A binder for this site on the ArnR1-like winged helix-turn-helix domain-containing protein from Methanobrevibacter faces a mixed surface. Acidic and basic side chains lie among nonpolar ones, so it must cover greasy patches without burying charges unpartnered.

Target sequence: MDKKELYGLIGFVLSSRNRVQVLKAINEDYKMPSEIGRELDMNFALVSYSLSTLKSKKLVRCLNENASKGRVYVCTPLGLEILNNILKKID

Starting nanobody (VHH): EVQLVESGGGVVQPGGSLRLSCAASGFTFSNGVMYWYRQAAGIERELIAAILSRGNTYYVDSVKGRFTISRDNSENTMYLQMNSLRAEDTGLYYCARDAEASSYSSEAGALIWGQGTLVTVSS

Predicted starting complex, target first:
Amino acid sequence: MDKKELYGLIGFVLSSRNRVQVLKAINEDYKMPSEIGRELDMNFALVSYSLSTLKSKKLVRCLNENASKGRVYVCTPLGLEILNNILKKID
Amino acid sequence: EVQLVESGGGVVQPGGSLRLSCAASGFTFSNGVMYWYRQAAGIERELIAAILSRGNTYYVDSVKGRFTISRDNSENTMYLQMNSLRAEDTGLYYCARDAEASSYSSEAGALIWGQGTLVTVSS
């Protein structure tokens, strides 16, 4: 991965505490927005917005885009790499 | 080069079973999710099951309780055990995985696909 692209994505995620928390809540699991909201004590609108912006950068994937309810998300390999870089730097 | 090769498809009676395999080459299973999709004639491919790197699994409702996804990391192989097969399960079955993080271009966030194996359930 190009280091310029990597740092750009790290910056994108770090620019929102919500994006960091949402990525971290999913990690290597799959989660529904309601589960993420409950775990983080974050309202649905903020969770949904964070997931949407993360998905736009291909950091998460929705497993069931066509479902009317119970949409489920995972981190992509790129999303996990960004998260791991962030956790190494701040931990 | 990353390649996925499905096998185990065939013709089976309703109520029968099949076990599909997806052999991977050119990579080891990583943090990425592995998937089974199926495609019936005239319909878009649909996700039916996924298995995460830690082994937890996801199934769509139509196959839950009948299909079991699993993997053997030491053999770089994913499986789909299909029981209680129905006519509507007929189709091409594809395995897929997330593209590697280092594949940043237009492939970022894309799936890498196998060629498919045909399952026909008919009486």

All structures and outcomes here are computed predictions, and none has been tested experimentally. Numbering is sequential along each chain and follows no antibody scheme. Every change is made to the binder, starting from the incumbent, the best design so far.

## Trial 1

Tyr35 in CDR1 lies against target Arg61 and Leu63. It hydrogen-bonds to Arg61, as does the backbone of Gly109 in CDR3. Is Tyr35 to Trp with Gly109 to Arg an upgrade or a downgrade?

Prediction: A large downgrade. No reliable binding pose emerges. Crowding or charge repulsion near Arg61 could be responsible.

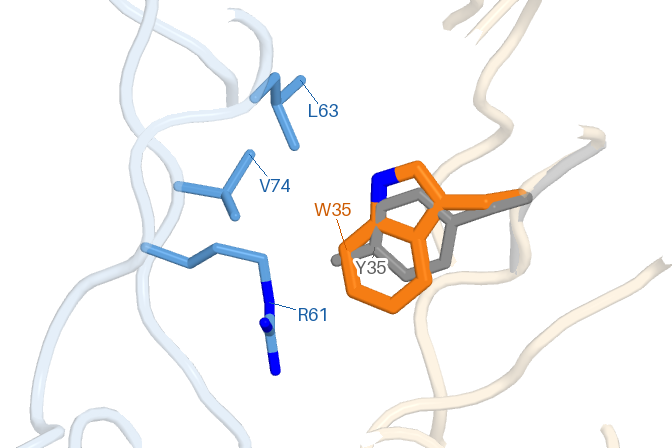
Tyr35 to Trp, overlaid on the earlier pose, with the old side chain gray, the new one orange, and target Arg61, Leu63 and Val74 blue. Only one of the repeated predictions is pictured each time, with dashes for its possible hydrogen bonds; the text follows the consensus of the predictions, so the two can differ.

## Trial 2

In CDR3, Tyr104 touches target Glu5, Leu9 and Leu78, while Ala108 makes a backbone hydrogen bond to target Lys58. Tyr104 to Asn with Ala108 to Glu: good idea or bad?

Prediction: Bad idea; binding drops. Glu108 rests against Lys58, but Asn104 finds no lasting partner. The lost aromatic packing may outweigh anything gained.

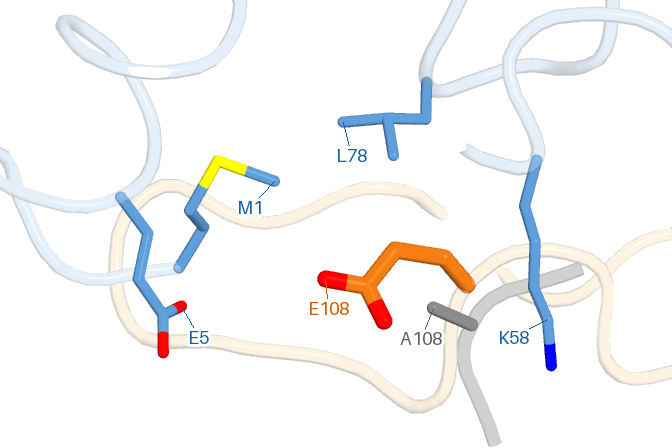
Ala108 to Glu, with target Met1, Glu5, Lys58 and Leu78.

## Trial 3

Leu52 in CDR2 sits against target Asp29 and Tyr30. Does Leu52 to Tyr weaken or strengthen the grip?

Prediction: It weakens it greatly. The ring meets target Glu28, Asp29 and Val74 but leaves Tyr30, suggesting that it cannot fit where leucine does.

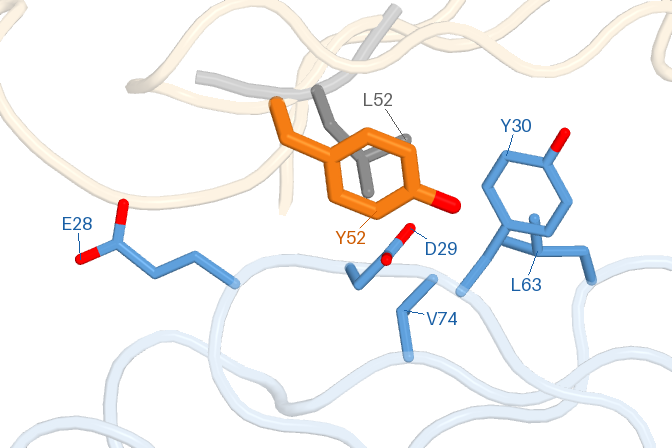
Leu52 to Tyr, with target Glu28, Asp29, Tyr30 and Val74.

## Trial 4

Tyr35 contacts target Arg61 and Leu63, and Ser102 in CDR3 grazes target Met1. What is the verdict on Tyr35 to Asp with Ser102 to Thr?

Prediction: Neutral, so the incumbent stays. Thr102 still grazes Met1. Arg61 gains a salt bridge with Asp35 and packing from binder Asp98, but loses its bond to binder Gly109. These effects may cancel.

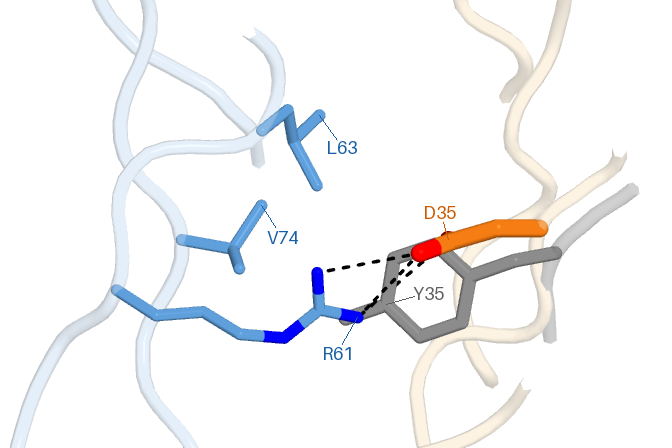
Tyr35 to Asp, with target Arg61, Leu63 and Val74.

## Trial 5

Asp98 in CDR3 forms a salt bridge with target Arg61 and touches Pro77. Is Asp98 to Ile favourable for binding?

Prediction: No, strongly unfavourable. The binder cannot be placed with confidence, probably because isoleucine leaves Arg61 without its countercharge.

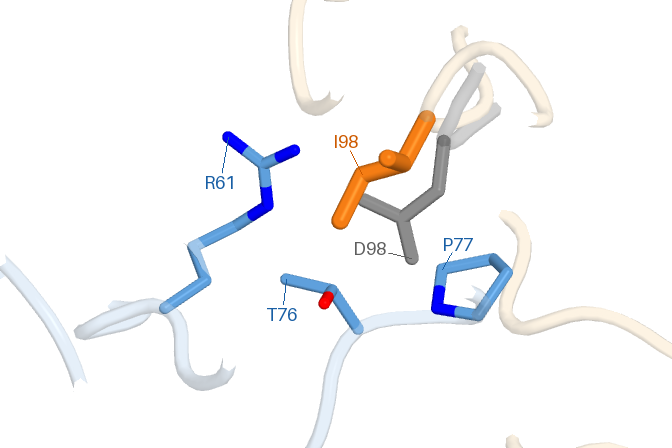
Asp98 to Ile, overlaid on the earlier pose, with target Arg61, Thr76 and Pro77.

## Trial 6

Does Leu52 to Lys improve complementarity where leucine meets target Asp29 and Tyr30?

Prediction: No, binding worsens sharply, and no dependable pose appears. Despite the acid nearby, this position seems to need leucine's compact, nonpolar shape.

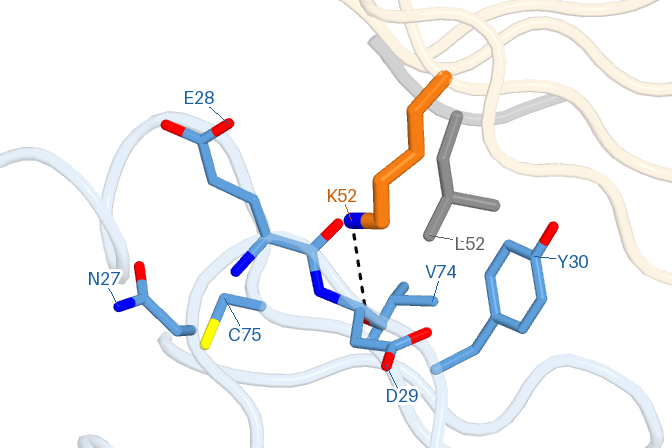
Leu52 to Lys, with target Glu28, Asp29, Tyr30 and Val74.

## Trial 7

Tyr35 and CDR3's Leu111 both lean on target Arg61. Is Tyr35 to Glu with Leu111 to Tyr an upgrade or a downgrade?

Prediction: A downgrade. Glu35 forms a salt bridge and Tyr111 a hydrogen bond with Arg61, but binder Gly109 loses its backbone bond there. The new partners may draw the arginine out of a better arrangement.

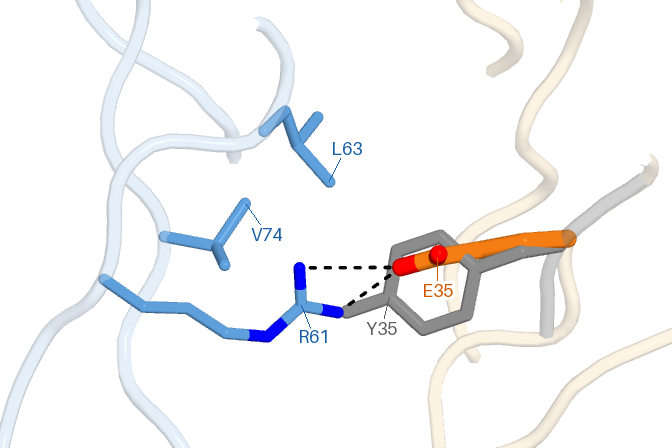
Tyr35 to Glu, with target Arg61, Leu63 and Val74.

## Trial 8

Asn56 in CDR2 hydrogen-bonds to target Asp29. Asn56 to Arg: good idea or bad?

Prediction: Good idea; affinity rises, and this becomes the incumbent. Arg56 forms a salt bridge with Asp29, hydrogen-bonds to target Tyr30 and packs against both. Its charge and reach likely suit this acidic loop.

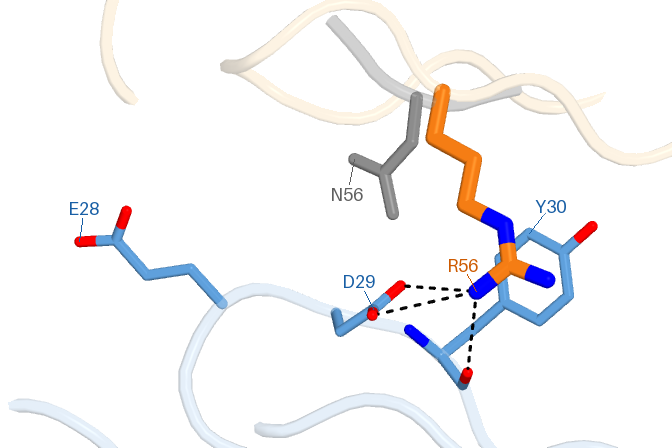
Asn56 to Arg, with target Glu28, Asp29 and Tyr30.

## Trial 9

Leu52 and Arg56 both engage target Asp29 and Tyr30. Does Leu52 to Tyr with Arg56 to Phe weaken or strengthen the grip?

Prediction: It weakens it severely, leaving the pose uncertain. Tyr52 is already harmful alone, and removing the salt bridge plausibly adds to the damage.

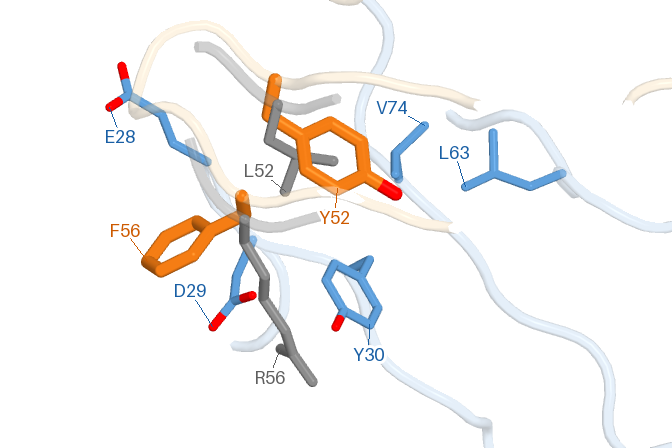
Leu52 to Tyr and Arg56 to Phe, with target Glu28, Asp29 and Tyr30.

## Trial 10

Arg56 pairs with target Asp29, and Leu111 touches target Arg61. What is the verdict on Arg56 to Glu with Leu111 to Tyr?

Prediction: Highly detrimental. Tyr111 adds a hydrogen bond to Arg61, while Glu56 puts a negative charge beside Asp29. Repulsion is a likely cause, though neither change is tested alone.

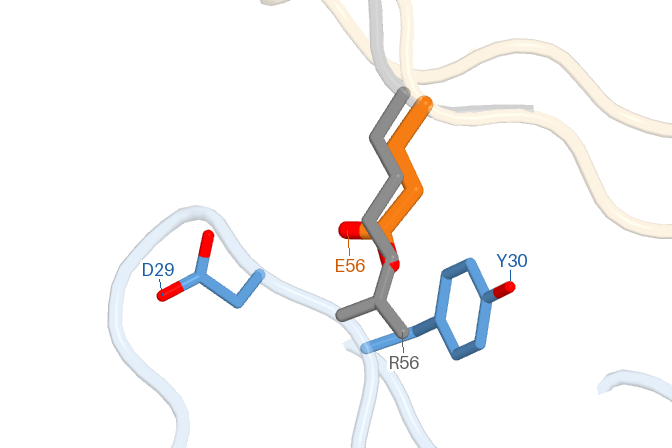
Arg56 to Glu, with target Asp29 and Tyr30.

## Trial 11

Tyr58 in CDR2 nestles against target Tyr30, Leu63 and Val72 and hydrogen-bonds to Asn64. Ala101 in CDR3 touches target Pro77, Leu78 and Glu81. Is Tyr58 to Leu with Ala101 to Gly favourable?

Prediction: No, very unfavourable. Leu58 keeps only Tyr30 and Val72, and Gly101 holds no stable contact. Both smaller residues probably leave gaps.

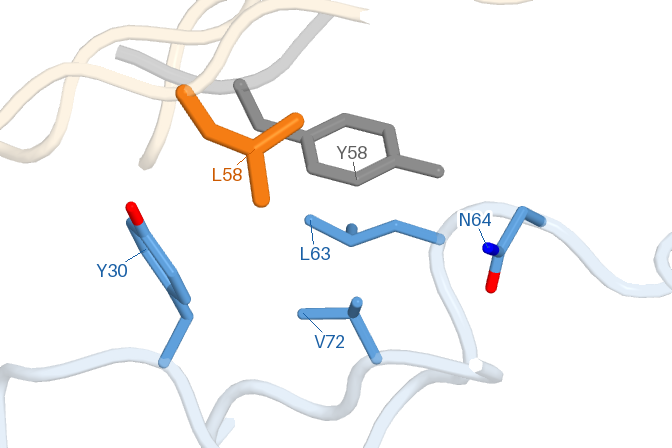
Tyr58 to Leu, with target Tyr30, Leu63, Asn64 and Val72.

## Trial 12

In the incumbent, Tyr35 touches target Arg61 and Leu63 without a hydrogen bond. Does Tyr35 to Val improve complementarity?

Prediction: No, binding is essentially unchanged, and tyrosine stays. Val35 only brushes Leu63, while framework Glu44 and Leu47 gain contacts with target Asn66 and Asn64, respectively. The ring appears dispensable.

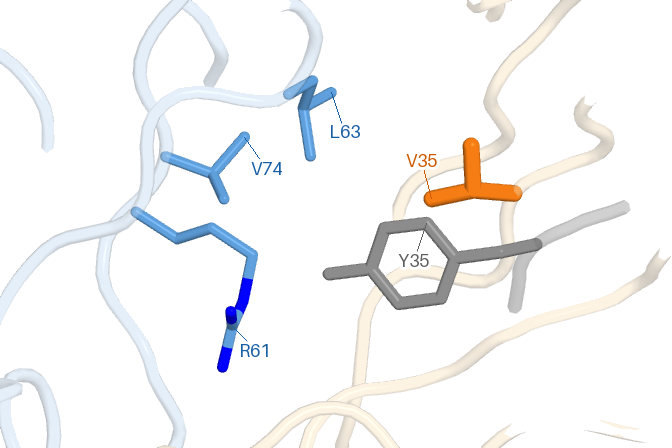
Tyr35 to Val, with target Arg61, Leu63 and Val74.

## Trial 13

Tyr35 meets target Arg61 and Leu63, and Arg56 holds target Asp29 and Tyr30. Is Tyr35 to Phe with Arg56 to Asn an upgrade or a downgrade?

Prediction: A steep downgrade, with no trustworthy pose. Losing the salt bridge probably hurts, but the starting design docks with Asn56, so Phe35 may contribute in a way the contacts do not explain.

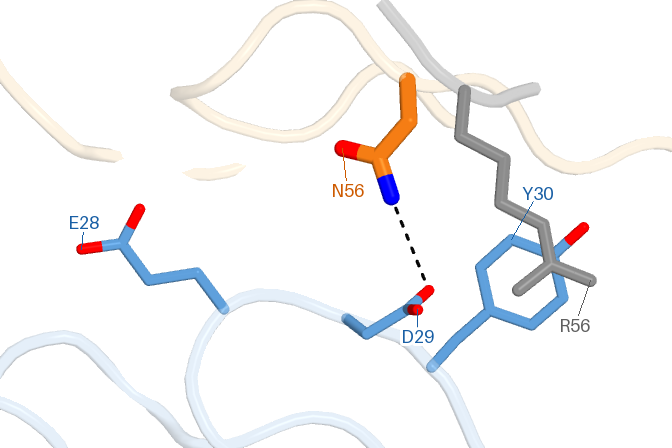
Arg56 to Asn, with target Glu28, Asp29 and Tyr30.

## Trial 14

Neither Val33 in CDR1 nor Ser105 in CDR3 consistently touches the target in the incumbent. Val33 to Ile with Ser105 to Tyr: good idea or bad?

Prediction: Good idea; affinity rises, and both changes are kept. Ile33 reaches target Val74. Tyr105 settles among target Met1, Leu9, Lys57, Lys58 and Leu78, hydrogen-bonding to the backbone of Lys57 and, through its own backbone, to Lys58. Binder Ser103 also gains a backbone bond with Met1. Both larger side chains may fill unused space, but their contributions cannot be separated.

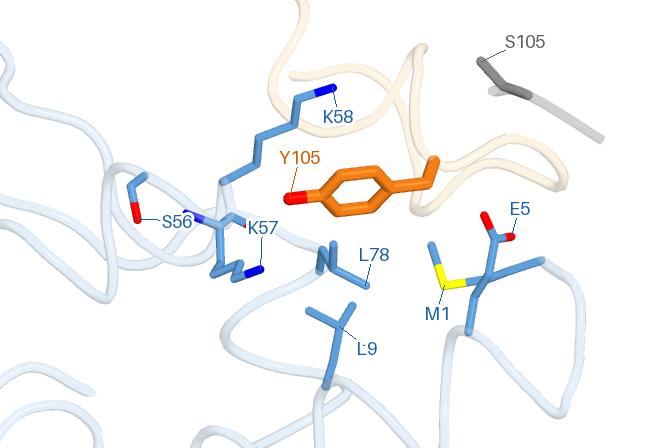
Ser105 to Tyr, with the old binder overlaid on the new pose, beside target Met1, Leu9, Lys57, Lys58 and Leu78.

## Trial 15

Phe29 in CDR1 has no regular target partner, and Ser53 in CDR2 skims target Glu28. Does Phe29 to Ile with Ser53 to Arg weaken or strengthen the grip?

Prediction: It strengthens it, and both changes join the incumbent. Ile29 remains unengaged, while Arg53 lies against Glu28 and forms a salt bridge. That pairing is a plausible reason, although an indirect effect of Ile29 is possible.

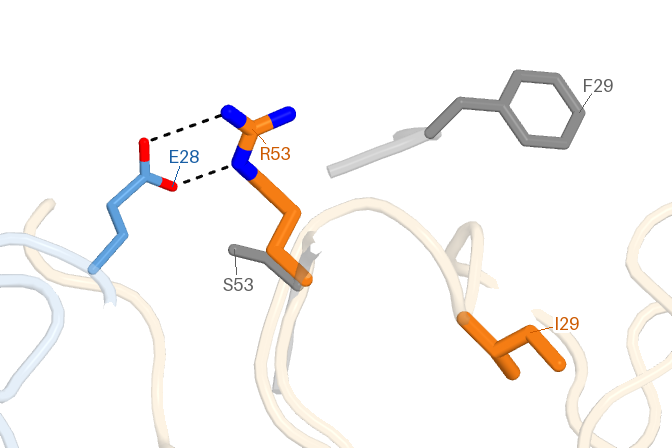
Ser53 to Arg and Phe29 to Ile, with target Glu28.

## Trial 16

Glu100 in CDR3 makes glancing contact with target Pro77. Is Glu100 to Gln favourable?

Prediction: Neither favourable nor harmful, so the incumbent stays. Gln100 touches Pro77 just as lightly, suggesting that charge matters little here.

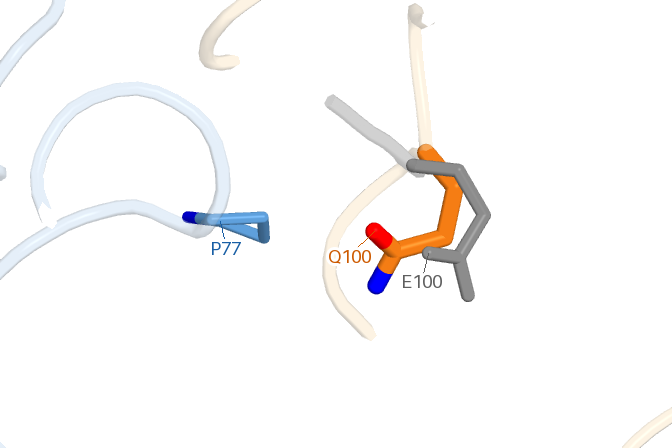
Glu100 to Gln, with target Pro77.

## Trial 17

Tyr35 now rests on target Leu63, and Arg53 pairs with target Glu28. Does Tyr35 to Leu with Arg53 to Gln improve complementarity?

Prediction: No, binding worsens greatly. Both new residues scarcely reach those partners, and binder Tyr105 loses its hydrogen bond to target Lys57. Since position 35 tolerates valine, the lost salt bridge is the likelier cause, though it is not isolated.

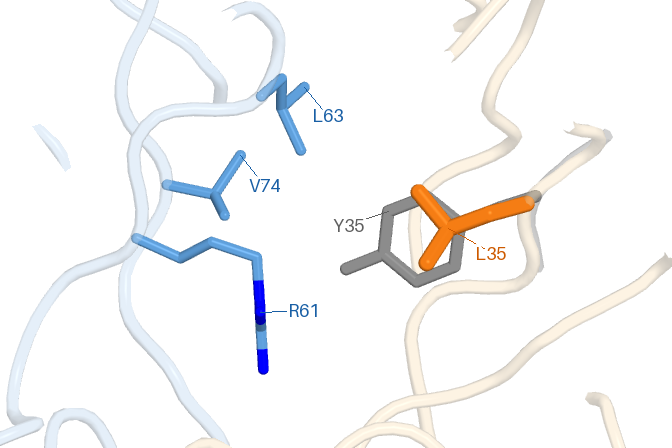
Tyr35 to Leu, with target Arg61, Leu63 and Val74.

## What does this target want from a binder?

The best design comes from trial 15 and is predicted to bind far better than the start. It carries Phe29 to Ile, Val33 to Ile, Ser53 to Arg, Asn56 to Arg and Ser105 to Tyr.

Final sequence: EVQLVESGGGVVQPGGSLRLSCAASGFTISNGIMYWYRQAAGIERELIAAILRRGRTYYVDSVKGRFTISRDNSENTMYLQMNSLRAEDTGLYYCARDAEASSYYSEAGALIWGQGTLVTVSS

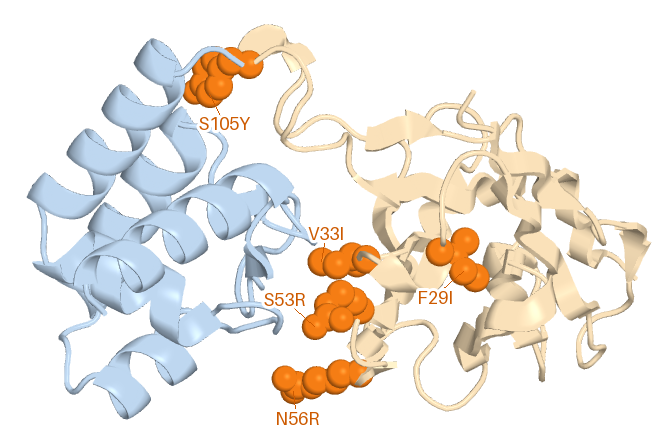
The final complex, with the target pale blue, the binder pale orange and side chains that differ from the start as orange spheres.

The predictions favor long, positive side chains at binder positions 53 and 56, facing target Glu28 and Asp29, and an acid at 98, facing target Arg61. They also favor close packing: Leu52 and Tyr58 against target Tyr30, Ile33 against Val74, Ala101 against Pro77, and Tyr105 in the patch around Leu9 and Leu78. Support for positions 33, 53, 58, 101 and 105 comes only from paired changes.

The predictions argue against tyrosine or lysine at 52, a nonpolar replacement at 98, an acid at 56, and shrinking 58 and 101 together. Position 100 accepts glutamine and 35 accepts valine or aspartate, but no variant offering target Arg61 an extra salt bridge improves predicted binding.